# Designing a nanobody against a YCII-related protein

The target is a YCII-related domain-containing protein from Hyphomicrobiales, possibly a single domain of it. All structures and binding outcomes here are computer predictions, not measurements.

Target sequence: MAGNDGPRETTAPTIFHCRLIPPRPDFAFTLTEEERELMGRHADYLRGKLAEGTMILAGPVADPAGPWGLLILRVGSEAEARAVTDGDPVSNSGRGFRYEILPLISAIL

Starting nanobody: EVQLVESGGGLVQAGGSLRLSCVASGIGYDLHWRAWYRQPPGNERDWVATILSSTYAAADSVKGRFTVSRDNAKNTLYLQMNSLEPEDTATYYCWDLLGYIWGQGTLVTVSS

Residues are numbered sequentially along each chain, not by an antibody scheme.

At the start, the binder's CDR1 residue Trp33 rests on target Ala28 and Pro60. In CDR2, Thr50 and Ala57 meet target Phe29, while Leu52 lies against target Pro60 and Pro67. CDR3 residues Trp95, Leu97, Leu98 and Tyr100 touch target Arg36, Met39, Pro60 and Gly40, respectively. Framework Tyr37 and Trp102 also contact that arginine, Tyr37 with a hydrogen bond.

Every swap is in the binder, and each candidate is built from and compared with the best design so far.

## Candidate 1

Which way does affinity shift with arginine in place of Ala57 and tryptophan in place of Gly99?

Prediction: Upward; affinity likely rises.

Arg57 keeps alanine's contact with target Phe29 and adds a salt bridge to target Asp26. Gly99 only grazed target Arg47, whereas Trp99 lies against it and hydrogen-bonds to it through the binder's backbone. Either swap could explain the gain, and both carry forward.

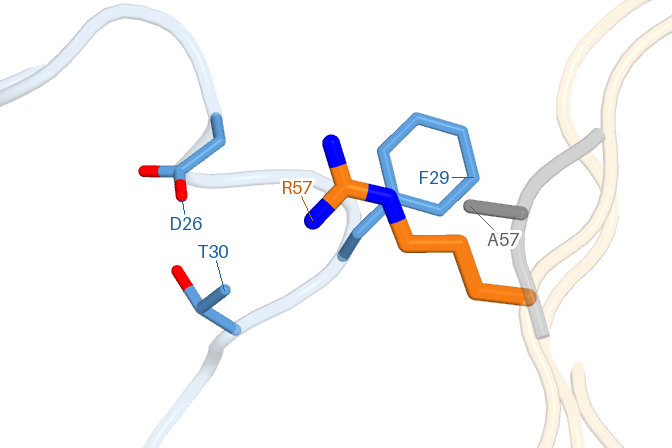
Arginine in place of Ala57 near target Asp26, Phe29 and Thr30, with the old side chain gray, the new one orange and the target blue. Here and below, any dashes link polar atoms that lie close in one sampled model; the discussion ignores those that don't recur across predictions.

## Candidate 2

Does asparagine in place of Tyr100 hurt binding?

Prediction: No, it is expected to help greatly.

Tyrosine leaned on target Arg36 and Gly40. Asparagine still touches Gly40 and hydrogen-bonds to its backbone and to target Asp44, so a compact amide seems well matched to this helix. Elsewhere, binder Glu44 leaves the like-charged target Glu33, though binder Arg45 nears target Arg36. Asn100 carries forward.

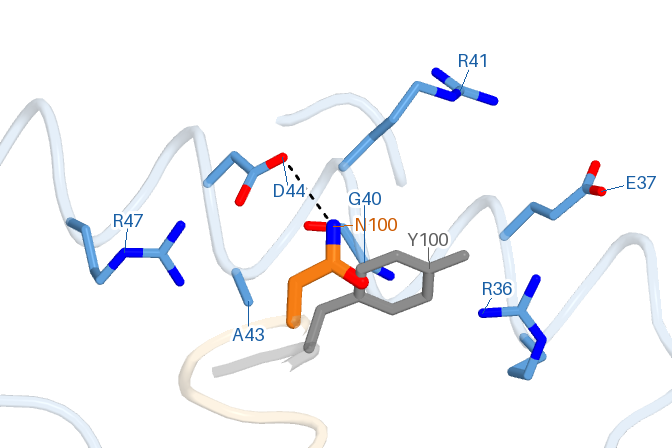
Asparagine in place of Tyr100, with target Arg36, Gly40 and Asp44.

## Candidate 3

With leucine in place of Thr50 and glycine in place of Leu52, should we expect improvement?

Prediction: No, expect a steep decline.

Leu50 touches target Phe29 as threonine did, but Gly52 gives up leucine's contacts with target Phe29 and Pro67. Binder Trp33 now reaches Pro67. Lost hydrophobic packing plausibly contributes, though the swaps cannot be separated.

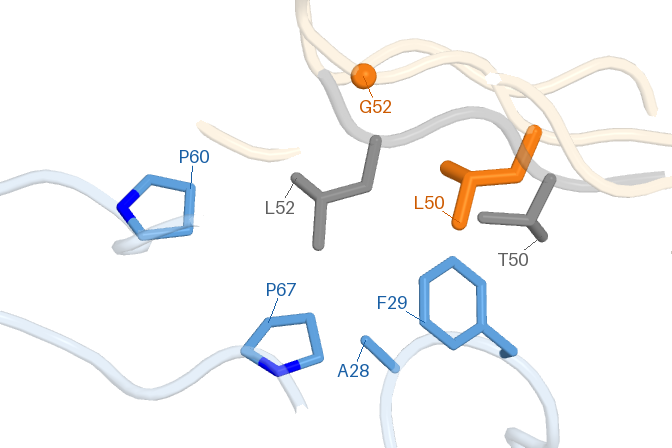
Leucine in place of Thr50 and glycine in place of Leu52, near target Phe29 and Pro67.

## Candidate 4

Is binding lower or higher with threonine in place of Asn100?

Prediction: Lower in the model.

Threonine still touches target Gly40 but loses the hydrogen bonds to its backbone and to target Asp44. Its hydroxyl may sit too close to the binder's main chain to replace the amide.

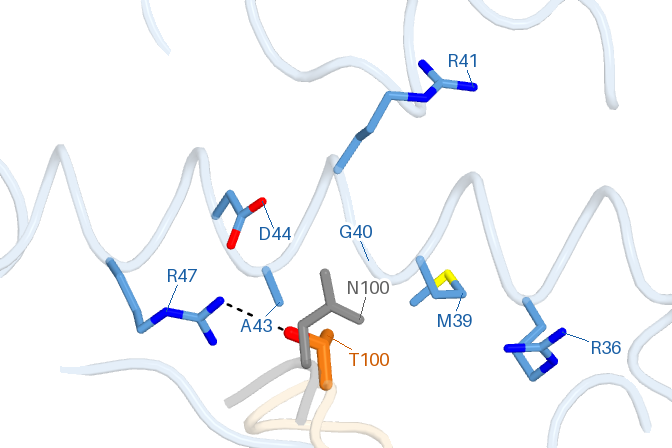
Threonine in place of Asn100, with target Gly40 and Asp44.

## Candidate 5

How does affinity move with phenylalanine in place of Leu52 and lysine in place of Ser53?

Prediction: In neither direction; it is likely about unchanged.

Phe52 retains target Phe29 and Pro67 and spreads onto target Ala28, Pro60 and Ala62. Lys53, like serine, only brushes Ala62. The nonpolar patch appears to accept a ring, but the wider contact brings this pair no clear gain, and neither swap is kept.

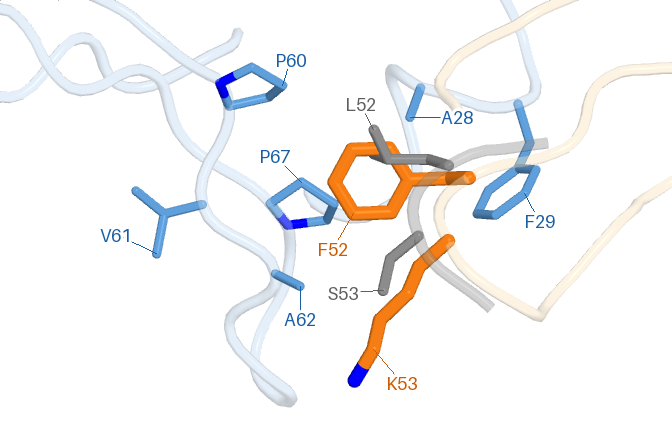
Phenylalanine in place of Leu52 and lysine in place of Ser53, near target Phe29, Ala62 and Pro67.

## Candidate 6

Do tryptophan in place of Thr50 and aspartate in place of Trp95 hurt binding?

Prediction: Yes, they are expected to hurt badly.

Position 50 still meets target Phe29. Asp95 trades ring packing on target Arg36 for a salt bridge. Binder Leu97 and Asn100 gain contact with that arginine, while binder Tyr37 loses it. Charge pairing may be a poor substitute for a broad aromatic face, or Trp50 may be too bulky.

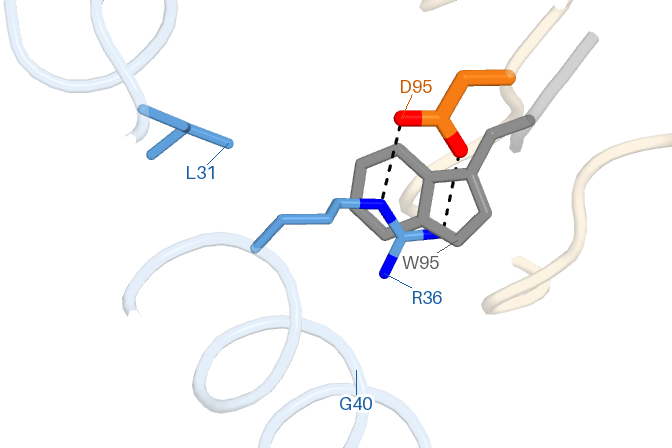
Aspartate in place of Trp95, with target Leu31, Arg36 and Gly40.

## Candidate 7

Should histidine in place of Asn100 improve the binder?

Prediction: No, expect a decline.

Histidine keeps contact with target Gly40 but, like threonine, hydrogen-bonds to neither it nor target Asp44. Polarity alone seems insufficient: asparagine's geometry probably matters.

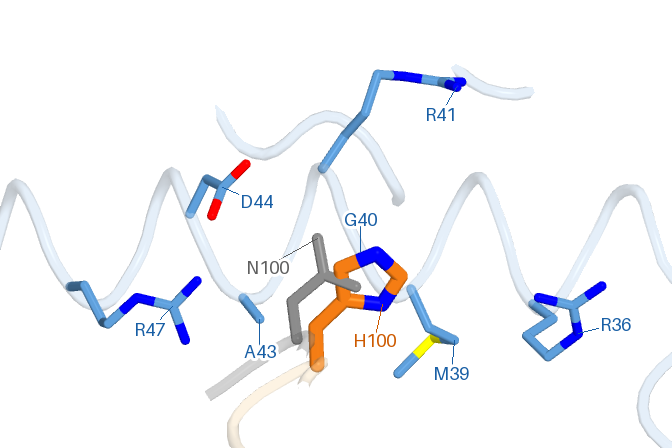
Histidine in place of Asn100, with target Gly40 and Asp44.

## Candidate 8

Is binding lower or higher with tryptophan in place of Thr50 and glutamate in place of Trp95?

Prediction: Much lower, as modelled.

Glu95 forms a salt bridge with target Arg36, where the ring used to lie. Position 50 loses steady contact with target Phe29, and binder Leu97 leaves target Met39. A longer acid does not rescue the pairing with Trp50, but either swap could be responsible.

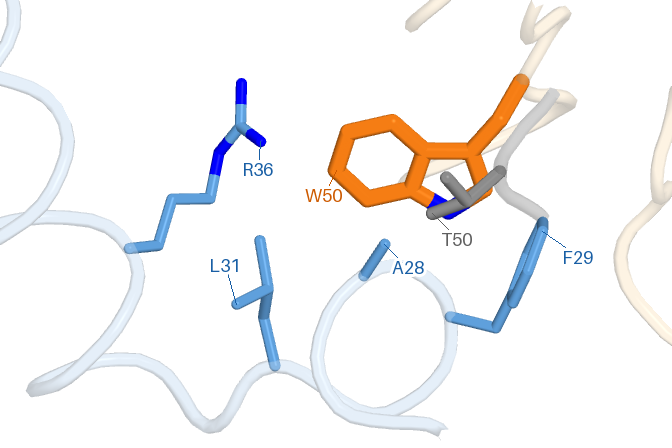
Tryptophan in place of Thr50, near target Ala28, Phe29 and Leu31.

## Candidate 9

Which way does affinity shift with tyrosine in place of Trp33 and methionine in place of Arg34?

Prediction: Upward; affinity likely rises.

Tyr33 gives up tryptophan's contact with target Pro60 but stays on target Ala28 and hydrogen-bonds to its backbone. Position 34 has no steady target contact before or after. Tyrosine may fit this spot better, though methionine could act indirectly. Both carry forward.

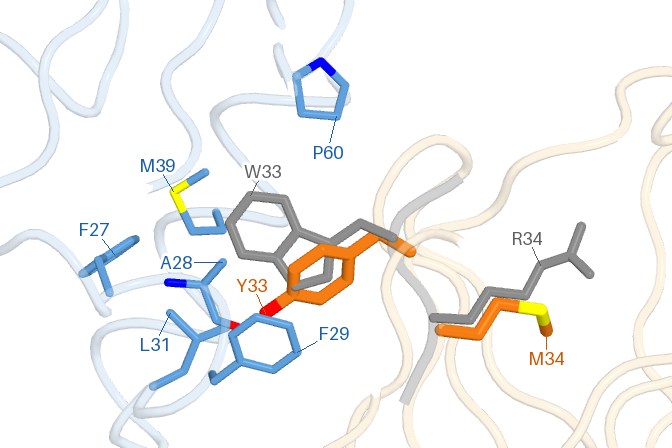
Tyrosine in place of Trp33 and methionine in place of Arg34, near target Ala28 and Pro60.

## Candidate 10

Does glycine in place of Tyr33 hurt binding?

Prediction: Yes, it is expected to hurt severely.

Without a side chain, both the packing and the hydrogen bond at target Ala28 vanish. Binder Leu98 also loses the backbone hydrogen bond it makes to target Arg47 in the best design so far. The ring may therefore help seat the wider interface.

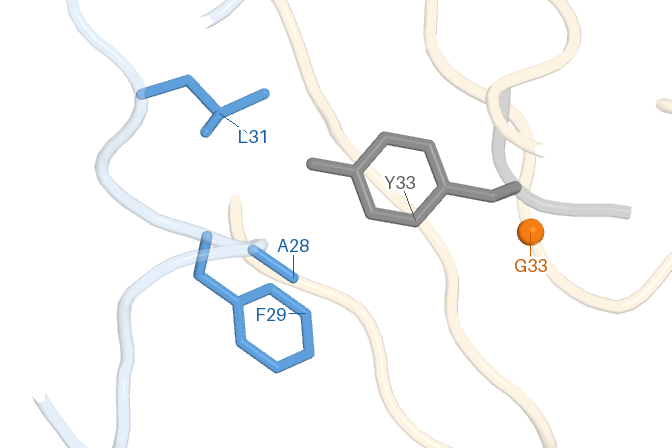
Glycine in place of Tyr33, with target Ala28, Phe29 and Leu31.

## Candidate 11

With leucine in place of Thr50 and glutamine in place of Trp95, should we expect improvement?

Prediction: No, expect a large decline.

Leu50 keeps target Phe29, but Gln95 loses steady contact with target Arg36, although binder Tyr37 gains a hydrogen bond there. Binder Leu52, Arg57 and Leu97 lose target Pro67, Asp26 and Met39, respectively. Such scattered losses suggest the pair unsettles the whole fit.

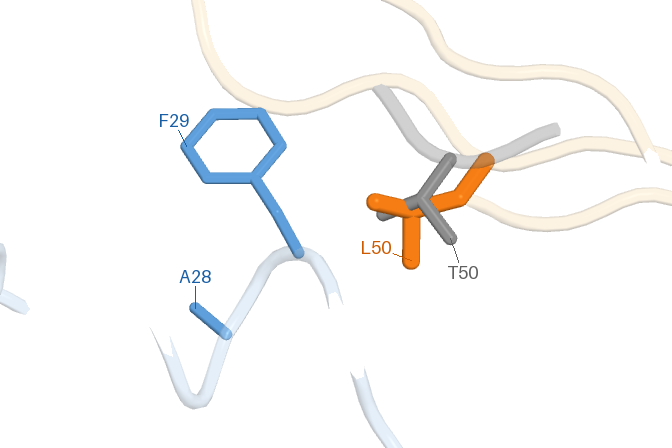
Leucine in place of Thr50, with target Ala28 and Phe29.

## Candidate 12

Is binding lower or higher with phenylalanine in place of Tyr33 and glycine in place of Leu52?

Prediction: Lower in the model.

Phe33 cannot hydrogen-bond to target Ala28 but still touches it and extends to target Phe29, Pro60 and Pro67. Gly52 leaves Pro67 and only skims Phe29. Binder Leu98 also loses its bond to target Arg47. The ring may compensate only partly for the missing leucine.

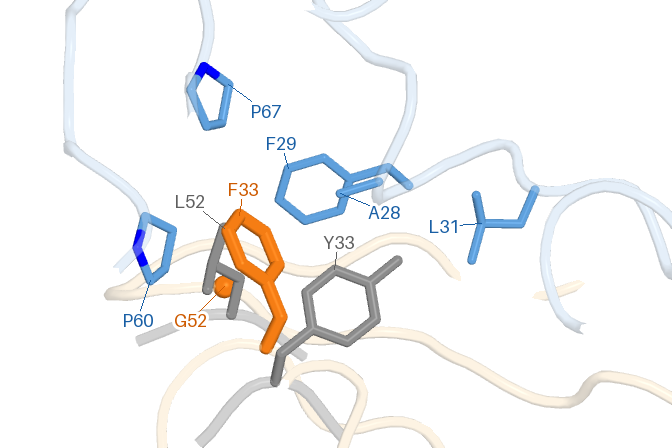
Phenylalanine in place of Tyr33 and glycine in place of Leu52, near target Ala28, Phe29 and Pro67.

## Candidate 13

How does affinity move with isoleucine in place of Tyr33 and glutamate in place of Asn100?

Prediction: Downward; it likely drops sharply.

Ile33 touches target Ala28 and Pro60 without tyrosine's hydrogen bond. Glu100 stays on target Gly40 but loses asparagine's hydrogen bonds and brings negative charge near target Asp44. Repulsion and the missing ring could both contribute.

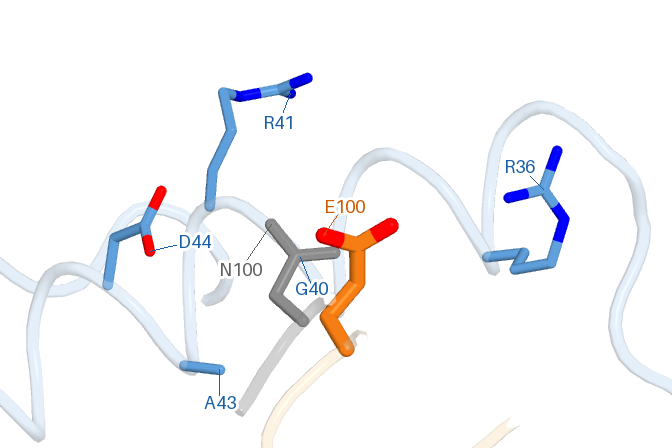
Glutamate in place of Asn100, with target Gly40 and Asp44.

## Candidate 14

Do phenylalanine in place of Tyr33 and lysine in place of Arg57 hurt binding?

Prediction: No, modelled binding is essentially unchanged.

Phe33 stays on target Ala28 without the hydrogen bond, and Lys57 stays on target Phe29 without the salt bridge to target Asp26. Neither polar link seems essential, so packing may matter more here. The best design so far keeps Tyr33 and Arg57.

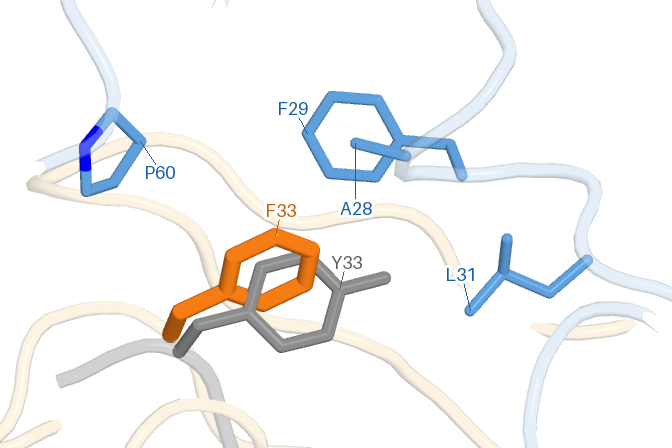
Phenylalanine in place of Tyr33, with target Ala28, Phe29 and Pro60.

## Candidate 15

Should glutamine in place of Tyr33 and tyrosine in place of Leu52 improve the binder?

Prediction: No, expect a steep decline.

Gln33 leaves target Ala28 for Pro60, and binder Leu98 loses its bond to target Arg47. Tyr52 keeps target Phe29 and Pro67 and adds Ala28 and Pro60. Since a ring at 52 was tolerated in candidate 5, glutamine is the likelier cause, though tyrosine's hydroxyl may also cost something.

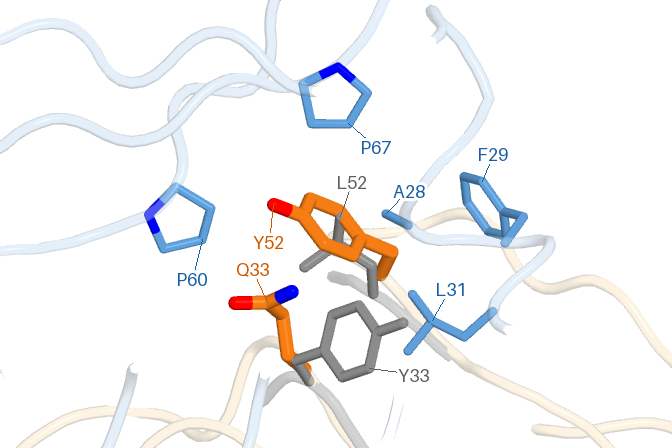
Tyrosine in place of Leu52 and glutamine in place of Tyr33, near target Ala28, Pro60 and Pro67.

## Candidate 16

Is binding lower or higher with arginine in place of Leu97 and isoleucine in place of Leu98?

Prediction: Lower, as modelled.

Arg97 keeps contact with target Met39 but puts a charge beside that nonpolar residue. Ile98 touches target Pro60 and lacks leucine's backbone bond to target Arg47. Binder Tyr33 also loses its bond to target Ala28. The charge, or a shift in CDR3, may explain the drop.

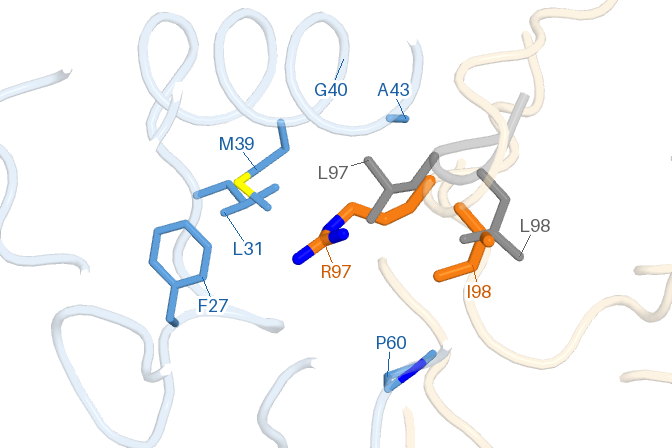
Arginine in place of Leu97 and isoleucine in place of Leu98, near target Met39 and Pro60.

## Candidate 17

Which way does affinity shift with lysine in place of Leu52?

Prediction: Downward; affinity likely falls a long way.

Leucine nestled against target Phe29 and Pro67. With lysine, the complex cannot be placed reliably, so the new contacts are unknown. Burying a charge in this nonpolar patch is probably costly.

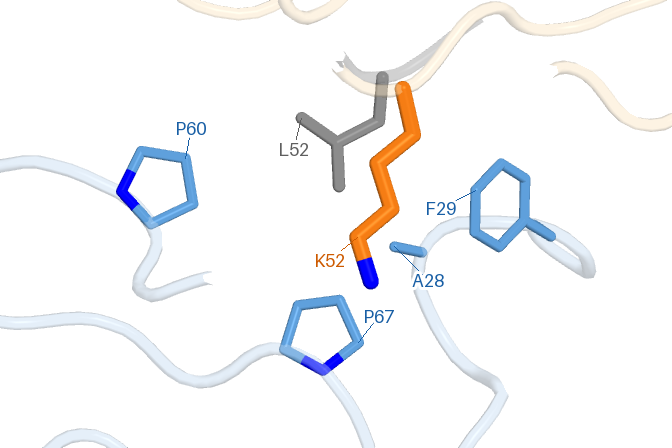
Lysine in place of Leu52, overlaid on the earlier design's pose near target Phe29 and Pro67.

## Candidate 18

Do arginine in place of Tyr33 and proline in place of Thr50 hurt binding?

Prediction: Yes, they are expected to hurt badly.

The original residues met target Ala28 and Phe29, respectively, but this candidate yields no dependable binding arrangement. Arginine may suit the nonpolar surface poorly, and proline may distort the binder's backbone. Contacts cannot settle the matter.

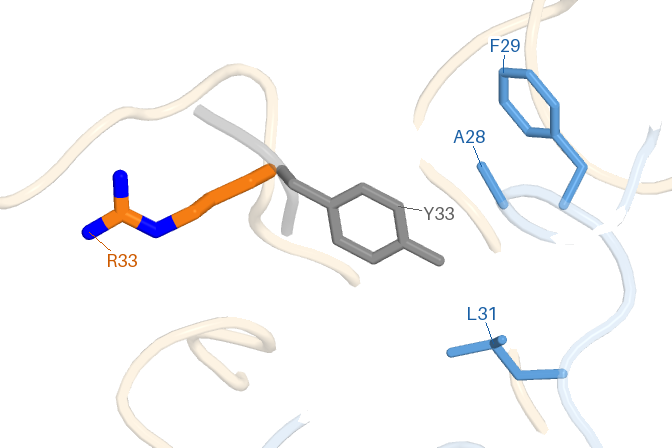
Arginine in place of Tyr33, overlaid on the earlier design's pose near target Ala28, Phe29 and Leu31.

## The best design overall

Candidate 9 is the overall best, carrying Tyr33, Met34, Arg57, Trp99 and Asn100. Its interface is modelled with confidence, and it is predicted to bind far better than the starting design.

Final sequence: EVQLVESGGGLVQAGGSLRLSCVASGIGYDLHYMAWYRQPPGNERDWVATILSSTYRAADSVKGRFTVSRDNAKNTLYLQMNSLEPEDTATYYCWDLLWNIWGQGTLVTVSS

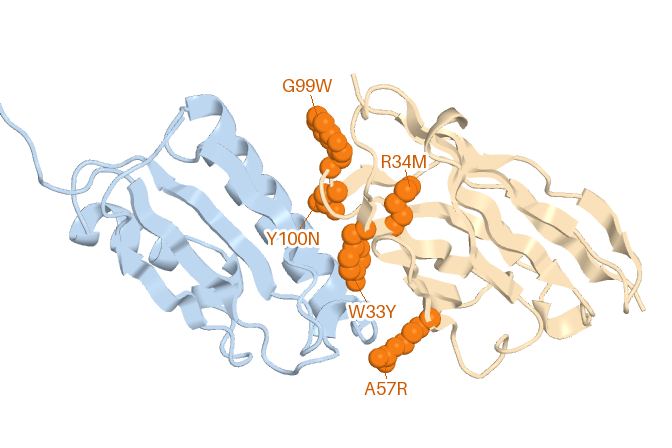
The final complex, with the target pale blue, the binder pale orange and side chains that differ from the start as orange spheres.

## What this target wants from a binder

Against target Ala28, Phe29 and Pro67, the predictions favor nonpolar packing: tyrosine or phenylalanine at binder position 33, and leucine or perhaps phenylalanine at 52. They disfavor glycine at 33 and lysine at 52, and every pair with glycine at 52 or a nonaromatic residue at 33 also declines. Binder position 57 works with arginine or lysine against target Phe29, and its salt bridge appears optional.

Along the target's helix, the clearest preference is asparagine at binder position 100, hydrogen-bonding to target Gly40 and Asp44. Tyrosine, threonine and histidine all fare worse there. The favored design also sets binder Leu97 against target Met39, and Leu98 and Trp99 against target Arg47.

Finally, the predictions favor keeping binder Thr50 on target Phe29 and Trp95 on target Arg36, though neither was changed alone. They advise against replacing these together, even when doing so creates a salt bridge.